Engineer: The target is the ribosomal silencing factor RsfS from a Planctomycetota bacterium: MAVLKPRELALHCARMIDDKGGLDLAVYQLPAKHAIFDYALVATGRSNRQVGAIVDEVLHFCKRHRIPHFPAEGESGWHLIDCYEVVVHALSQELRDFYRLERLWPDAKLLDISGELASLPRIEPKPEPKLEPAIASTPLDD

The starting design is a 66-residue minibinder: MKEEIEEAMDEIFEILKELRNRGFSKIVITKVMLLVEEVQEMAEEGYPDEELMKVLEAILEELKKQ

Backbone model:
């Protein structure tokens, strides 16, 4: 229920990557045809450790805000987290140059997110949601 | 033959979507997508459609075993 719209999720993931020092961050909006995801993010880590840390930062953001996601995966110089409509790839420079993931998305729109990140609202950590009875048993205080 | 190539690629992507939903590794899925992109690059380099289809059919056969 507390799912950000896909574009908003992509922007928040981009902020987390940027805060973690990810390099050459690219945010692609994918066309609906053939696409498994609505957005793909690709960032470079300066070391295999940072590659993992970038994805871990996104994972922690998703857990903190109860954003649906698959388990983070990867090893060495390529880590990934699948957040359903948004996928985040972090790669070492060597693997980024080798795979050139951008060629998977020739029709994608490369977003210019610098201005959008500056105006992106901070998301407060979500408290534990009330269970289904909360609506019936928690009347308005006013 | 071009339409058959497009249909094979469509089928591959549909299977990949199903595998993703079953928790199959997304890094492996991405590597399969890169193999499909290699087929597109082969087409741009002028490889015969028959060779392109052989590669796509091999990918499909392997995916259908999953």
């Amino acid at each position: 229920m507390a799912v950000l719209k896909p574009r908003e999720l992509a922007l928040h993931c981009a902020r987390m990557i940027d805060d973690k020092g990810g390099l050459d961050l690219a945010v692609y909006q994918l066309p609906a045809k053939h696409a498994i995801f609505d957005y793909a993010l690709v960032a470079t880590g300066r070391s295999n450790r940072q590659v993992g840390a970038i994805v871990d930062e996104v994972l922690h953001f998703c857990k903190r805000h109860r954003i649906p996601h698959f388990p983070a995966e990867g090893e060495s110089g390529w880590h990934l987290i699948d957040c359903y409509e948004v996928v985040v790839h972090a790669l070492s420079q060597e693997l980024r140059d080798f795979y050139r993931l951008e060629r998977l998305w020739p029709d994608a729109k490369l977003l210019d997110i610098s201005g959008e990140l500056a105006s992106l609202p901070r998301i407060e950590p979500k408290p534990e949601p009330k269970l289904e009875p909360a609506i019936a048993s928690t009347p308005l205080d006013d | 033959m071009k339409e058959e190539i497009e249909e094979a690629m469509d089928e591959i992507f549909e299977i990949l979507k199903e595998l993703r939903n079953r928790g199959f590794s997304k890094i492996v899925i991405t590597k399969v997508m890169l193999l499909v992109e290699e087929v597109q690059e082969m087409a741009e380099e002028g490889y015969p459609d028959e060779e392109l289809m052989k590669v796509l059919e091999a990918i499909l056969e392997e995916l259908k075993k999953q």

Where do they meet?

Analyst: Binder helix 1 lies against target loops bearing His34, Ile36, Phe37 and Tyr84. Helix 2 crosses the target's strands, passing acidic Glu73 and Asp82 and hydrophobic Trp78 and Leu80, then reaches a helical patch of Tyr99, Leu101, Arg103 and Leu104. Every structure and outcome here is computed by a predictive model, not measured.

Engineer: The first round pairs R20Q with N21K in helix 1. Binder Arg20 contacts target Ile36, Phe37 and Tyr84 and forms a salt bridge with Asp82, while binder Asn21 grazes target Phe70. How do you rate the pair?

Analyst: Neutral, the prediction suggests, so the starting design remains the running best. Neither new residue holds a steady contact. Binder Lys26 gains a salt bridge to target Asp82, which may compensate.

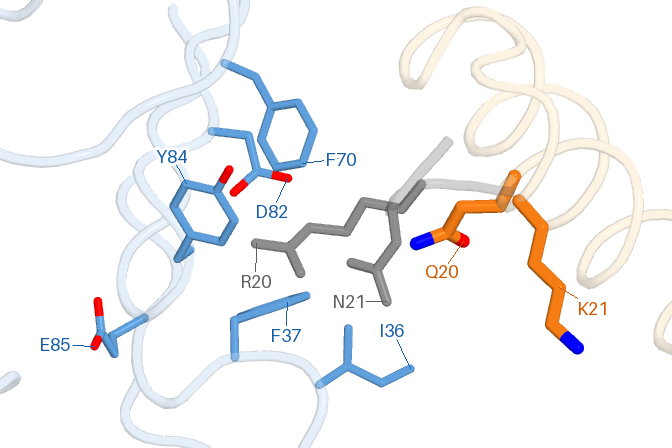
R20Q and N21K, with old side chains gray, new ones orange, and target residues including Ile36, Phe70 and Asp82 blue. Throughout, dashed lines are the polar contacts of just the one model drawn; the description keeps to bonds found in a majority of the models.

Engineer: Binder Leu34, in helix 2, rests against target Tyr99, Leu101 and Leu104. Is L34F an improvement?

Analyst: No, it's predicted to be on par, and it isn't kept. The ring retains those partners and adds target Arg103, but binder Glu37 and Glu38 lose hold of that arginine, so the changes may cancel.

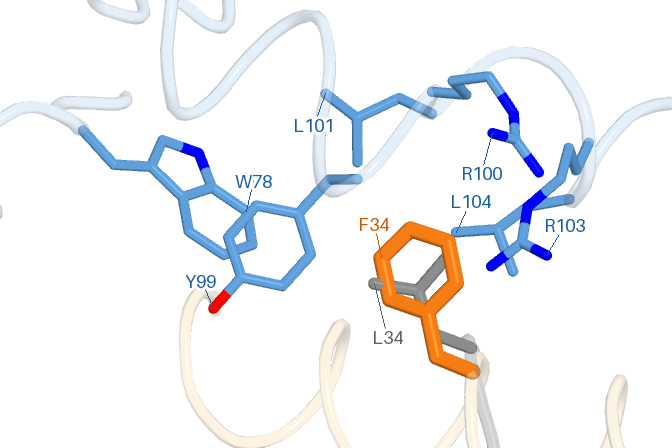
L34F with target Tyr99, Leu101, Arg103 and Leu104.

Engineer: Binder Phe13, in helix 1, leans on target His34. How does F13Y change affinity?

Analyst: It's predicted to raise it, making this the running best. Tyrosine touches the same histidine. Its hydroxyl may suit a polar edge, but no new contact explains the gain.

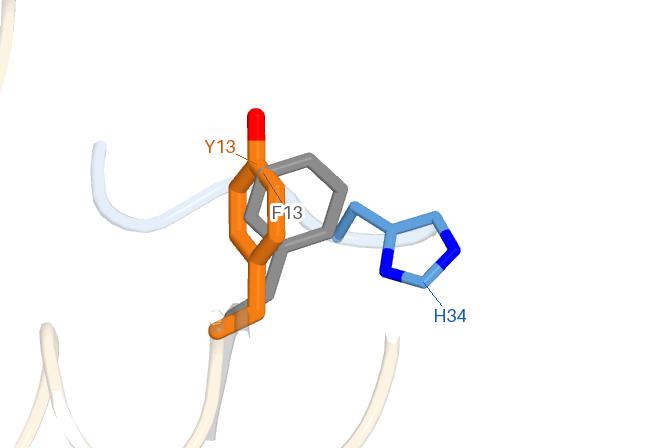
F13Y with target His34.

Engineer: In helix 2, binder Glu37 lies against target Arg103, and binder Glu38 forms a salt bridge with it. What do you expect from E37K with E38V?

Analyst: Binding is expected to be impaired, so both are dropped. Lys37 still touches the arginine, Val38 has no stable partner, and binder Tyr13 leaves target His34. Replacing two acids with a base and a hydrophobe probably suits this positive patch poorly, though the edits' shares are unknown.

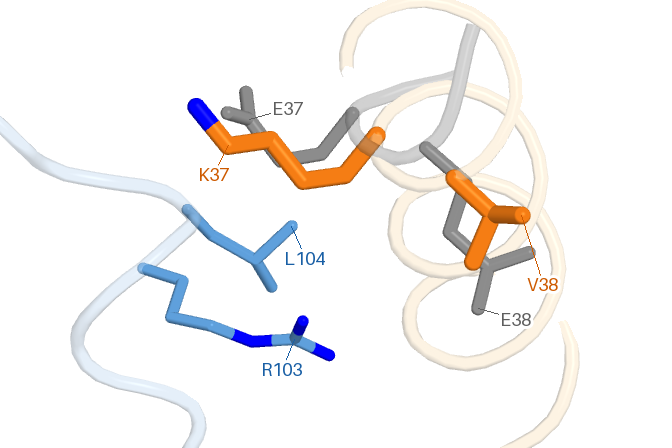
E37K and E38V with target Arg103 and Leu104.

Engineer: Binder Thr30, in helix 2, touches target Trp78 and His89. Which way does affinity shift with T30I plus E37D, which shortens the acid beside target Arg103?

Analyst: Neither way in the model, and the running best stands. Ile30 keeps target Trp78 but loses His89, while Asp37 only brushes target Arg103 and Leu104. New packing of binder Ile27 on target Gly74 and Glu75 may offset this.

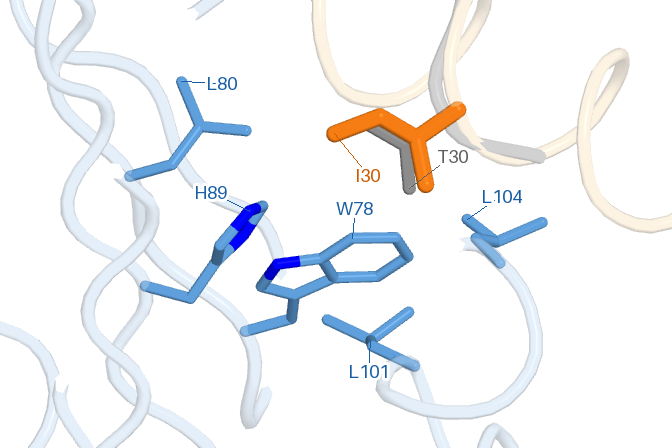
T30I with target Trp78, Leu80 and His89.

Engineer: Binder Lys26, in helix 2, contacts target Phe70, Leu80 and Asp82, and its backbone hydrogen-bonds to Glu73. Rate K26E together with R20V, which removes the arginine paired with target Asp82.

Analyst: Very harmful, by the prediction, and neither is kept. Glu26 retains the backbone bond and target Leu80 but brings negative charge close to target Asp82. Val20 has no steady contact, and binder Tyr13 and Lys17 lose their grip on the target loop. Repulsion plausibly compounds the lost packing.

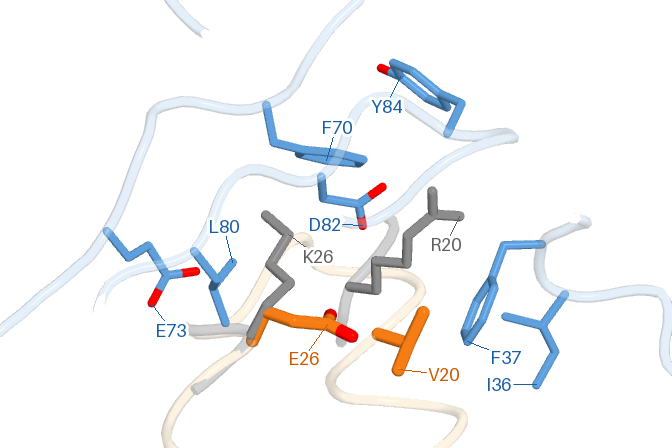
K26E and R20V with target Ile36, Glu73, Leu80 and Asp82.

Engineer: Binder Lys17, in helix 1, rests on target Ile36, and binder Glu41, in helix 2, pairs with target Arg103. Does K17A with E41D improve on the running best?

Analyst: No, it's a predicted step backward and is set aside. Both shorter side chains hardly reach their partners, and binder Tyr13 loses target His34. Reduced reach may matter, but the contacts don't settle the cause.

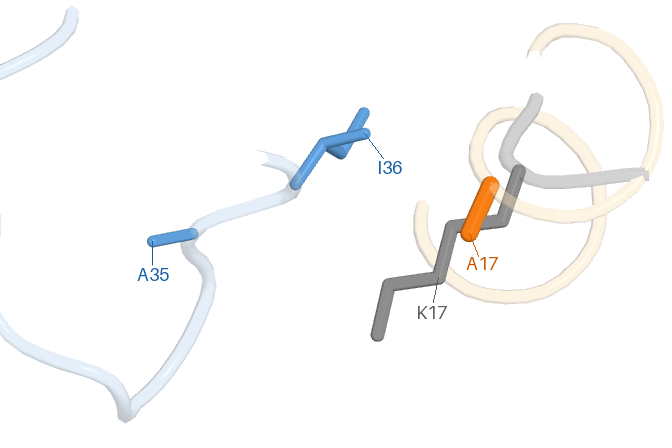
K17A with target Ala35 and Ile36.

Engineer: In helix 2, binder Lys31 lies on target Trp78, and binder Leu34 sits among target Tyr99, Leu101, Arg103 and Leu104. How do K31H and L34Y change affinity?

Analyst: They lower predicted affinity sharply and are discarded. The model can't place this variant reliably, so there are no new contacts to interpret. Since phenylalanine is tolerated at 34, burying tyrosine's hydroxyl could be the cost, but so could the histidine at 31.

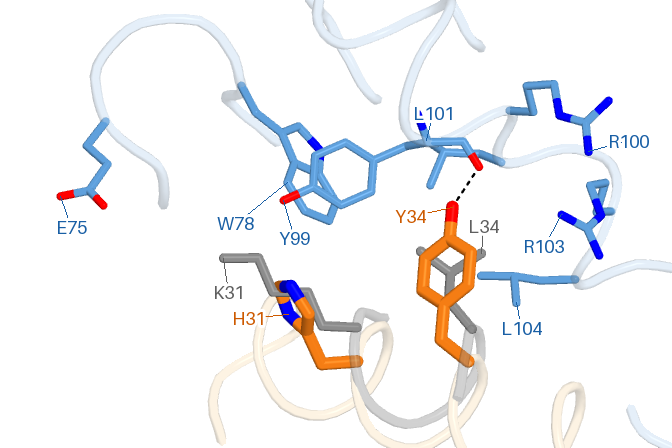
L34Y and K31H with target Trp78, Tyr99, Leu101 and Leu104.

Engineer: R20Y and E41S replace the binder's salt-bridge partners for target Asp82 and Arg103, respectively. What is the expected outcome?

Analyst: Comparable predicted binding, so the running best stays. Tyr20 touches target Ile36 and hydrogen-bonds to Asp82, perhaps covering part of arginine's role, while Ser41 makes no lasting contact. Binder Tyr13 and Lys17 lose their packing here too, so those losses need not be costly.

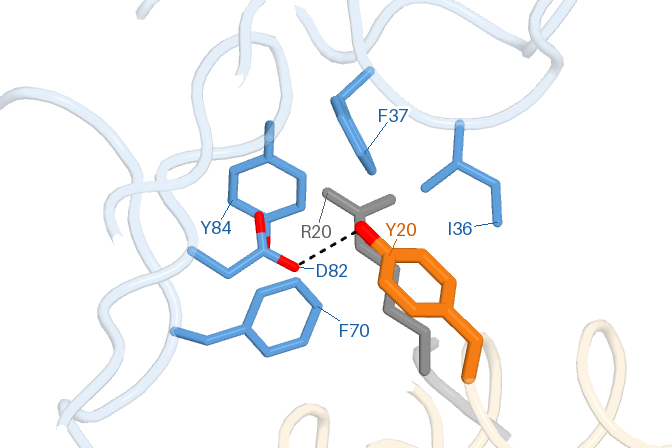
R20Y with target Ile36, Phe37, Asp82 and Tyr84.

Engineer: Binder Leu16, in helix 1, has no steady contact with the target. Which way does L16F shift affinity?

Analyst: Downward in the prediction, so leucine stays. Phe16 doesn't engage the target either, but binder Tyr13 loses target His34, and binder Arg20 trades packing on target Phe37 and Tyr84 for a hydrogen bond to the Ile36 backbone. The bulkier ring may alter how helix 1 sits.

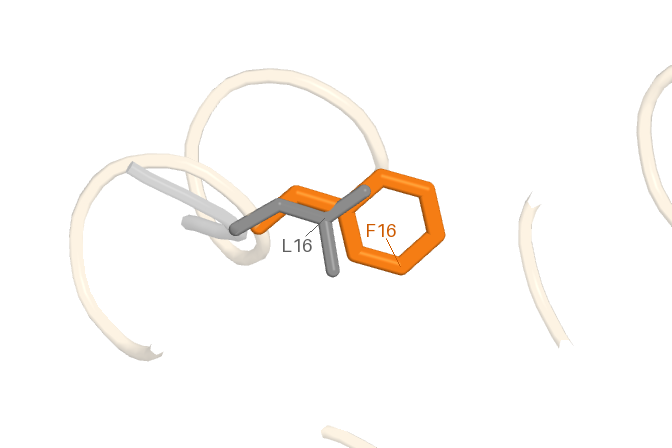
L16F, with no target residue near enough to draw.

Engineer: Binder Lys26 lies against target Phe70, Leu80 and Asp82, and its neighbor Ile27 against target Glu73, Trp78 and Leu80. How do you rate K26T with I27M?

Analyst: Beneficial, the model indicates, and the pair joins the running best. Thr26 gives up target Phe70 but hydrogen-bonds to Asp82. Met27 keeps isoleucine's partners, and both backbones bond to target Glu73. Binder Glu41 also gains a salt bridge to target Arg100. A short hydrogen-bond donor beside a flexible hydrophobe may fit these strands better, though neither edit is isolated.

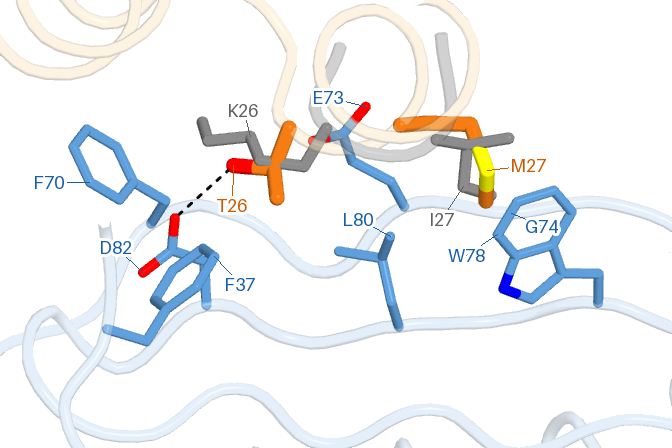
K26T and I27M with target Glu73, Trp78, Leu80 and Asp82.

Engineer: Gly23, in the binder's loop, skims target Phe70, and binder Glu41 now pairs with target Arg100 and Arg103. Is G23V with E41K an improvement?

Analyst: No, predicted binding falls, and both are dropped. Val23 has no stable contact, and Lys41 loses the bridges and puts positive charge near target Arg100. Repulsion or a strained loop may outweigh binder Asn21's new contacts with target Phe70 and Asp82.

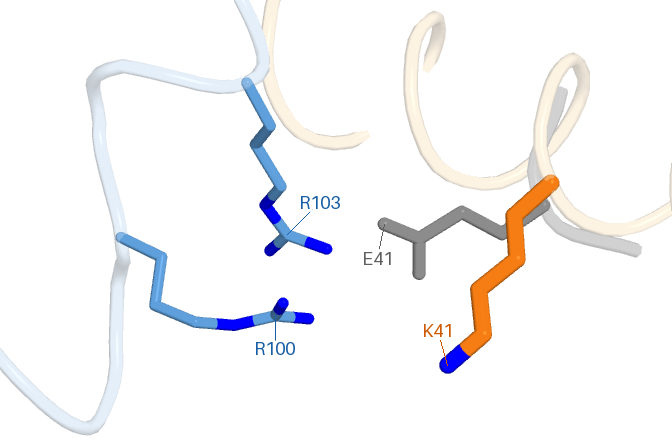
E41K with target Arg100 and Arg103.

Engineer: Binder Glu38 has a salt bridge to target Arg103. What does E38R alone do to affinity?

Analyst: It leaves computed affinity about unchanged and isn't carried forward. Arg38 finds no steady partner, suggesting that this bridge is dispensable and that the long side chain can turn away.

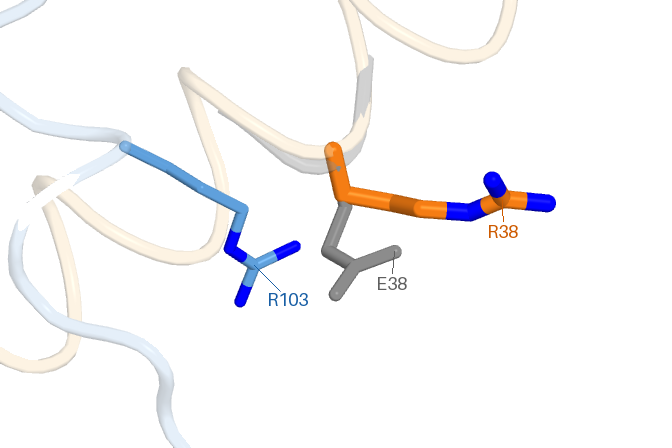
E38R with target Arg103.

Engineer: Binder Met27 contacts target Glu73, Trp78 and Leu80. What do you expect of M27K?

Analyst: Binding is expected to be comparable, and methionine stays. Lys27 keeps the backbone bond to target Glu73, lies on Trp78 and Leu80, and hydrogen-bonds to the Trp78 backbone. Its hydrocarbon stem probably stands in for methionine.

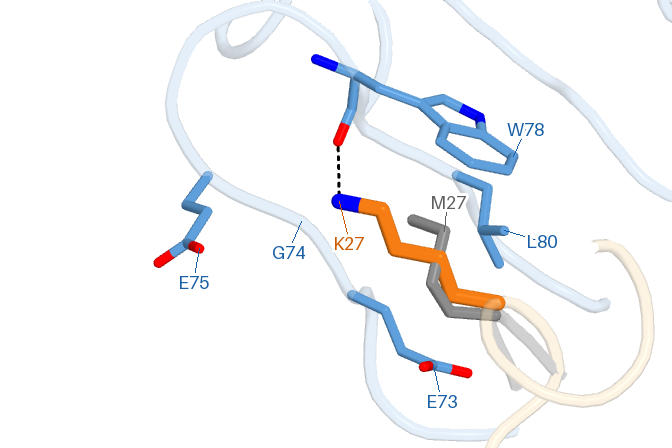
M27K with target Glu73, Trp78 and Leu80.

Engineer: Binder Lys17 now touches target His34 and Ile36. In which direction does K17L move affinity?

Analyst: Neither, as modelled, so lysine remains. Leu17 only grazes target Ile36, which suggests that lysine's packing contributes little by itself.

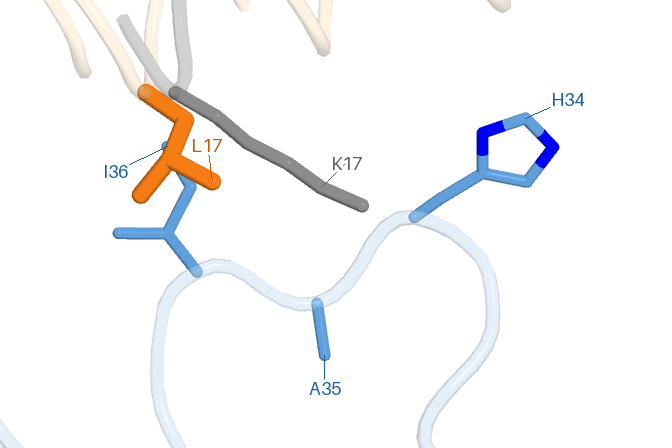
K17L with target His34, Ala35 and Ile36.

Engineer: Binder Met9, in helix 1, has no steady target contact, and binder Thr30 now touches just target Trp78. Rate M9V with T30M.

Analyst: Beneficial in the prediction, and this becomes the running best. Val9 stays off the interface, while Met30 spans target Trp78 and His89. Binder Glu37 gains target Leu104, and binder Glu41 loses target Arg100. Methionine's reach is a plausible reason, though an indirect effect of Val9 can't be excluded.

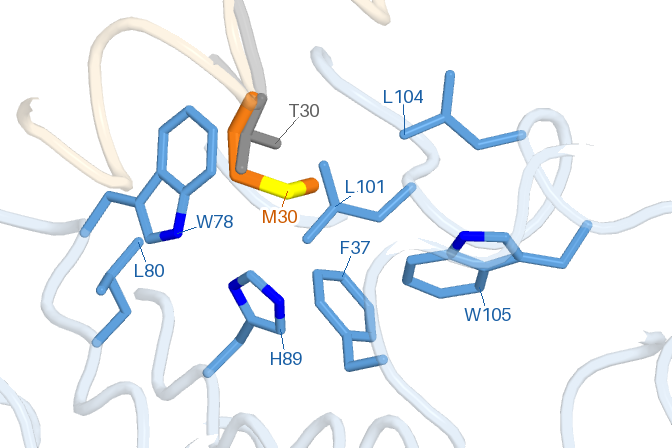
T30M with target Trp78, Leu80 and His89.

Engineer: Which design is best overall?

Analyst: The one carrying M9V, F13Y, K26T, I27M and T30M. It is predicted to bind far better than the start, with a confidently modelled interface: MKEEIEEAVDEIYEILKELRNRGFSTMVIMKVMLLVEEVQEMAEEGYPDEELMKVLEAILEELKKQ

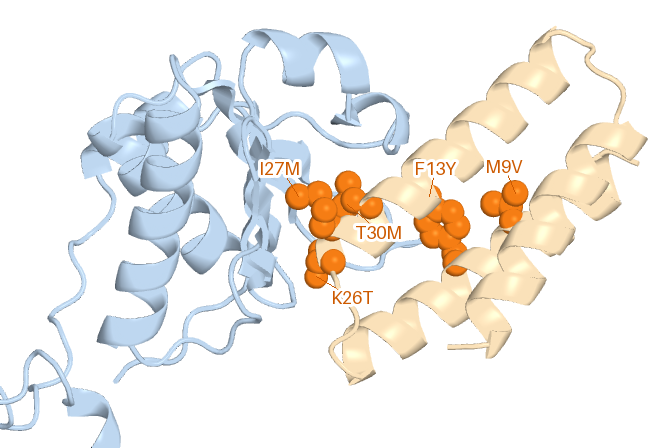
The final complex, with the target pale blue, the binder pale orange, and side chains that differ from the start as orange spheres.

Engineer: What does this target want from a binder?

Analyst: Across the strands, the predictions favor a small hydrogen-bond donor at binder position 26 for target Asp82, and long, flexible side chains at 27 and 30 over target Trp78, Leu80 and His89. Binder Ser25 and the backbone at 26 and 27 hold target Glu73. At the target's loops, they favor tyrosine at 13 against His34, while arginine at 20 contacts widely but is sometimes replaceable. At the target's helical patch, leucine or phenylalanine fits position 34, and acids at 37 and 41 complement Arg103, with the acid at 38 optional.

The predictions disfavor phenylalanine at 16, even though it makes no steady target contact. They also caution against an acid at 26, lysine at 37 or 41, shortening 17 and 41 together, and histidine at 31 with tyrosine at 34, though each of these warnings rests on paired edits.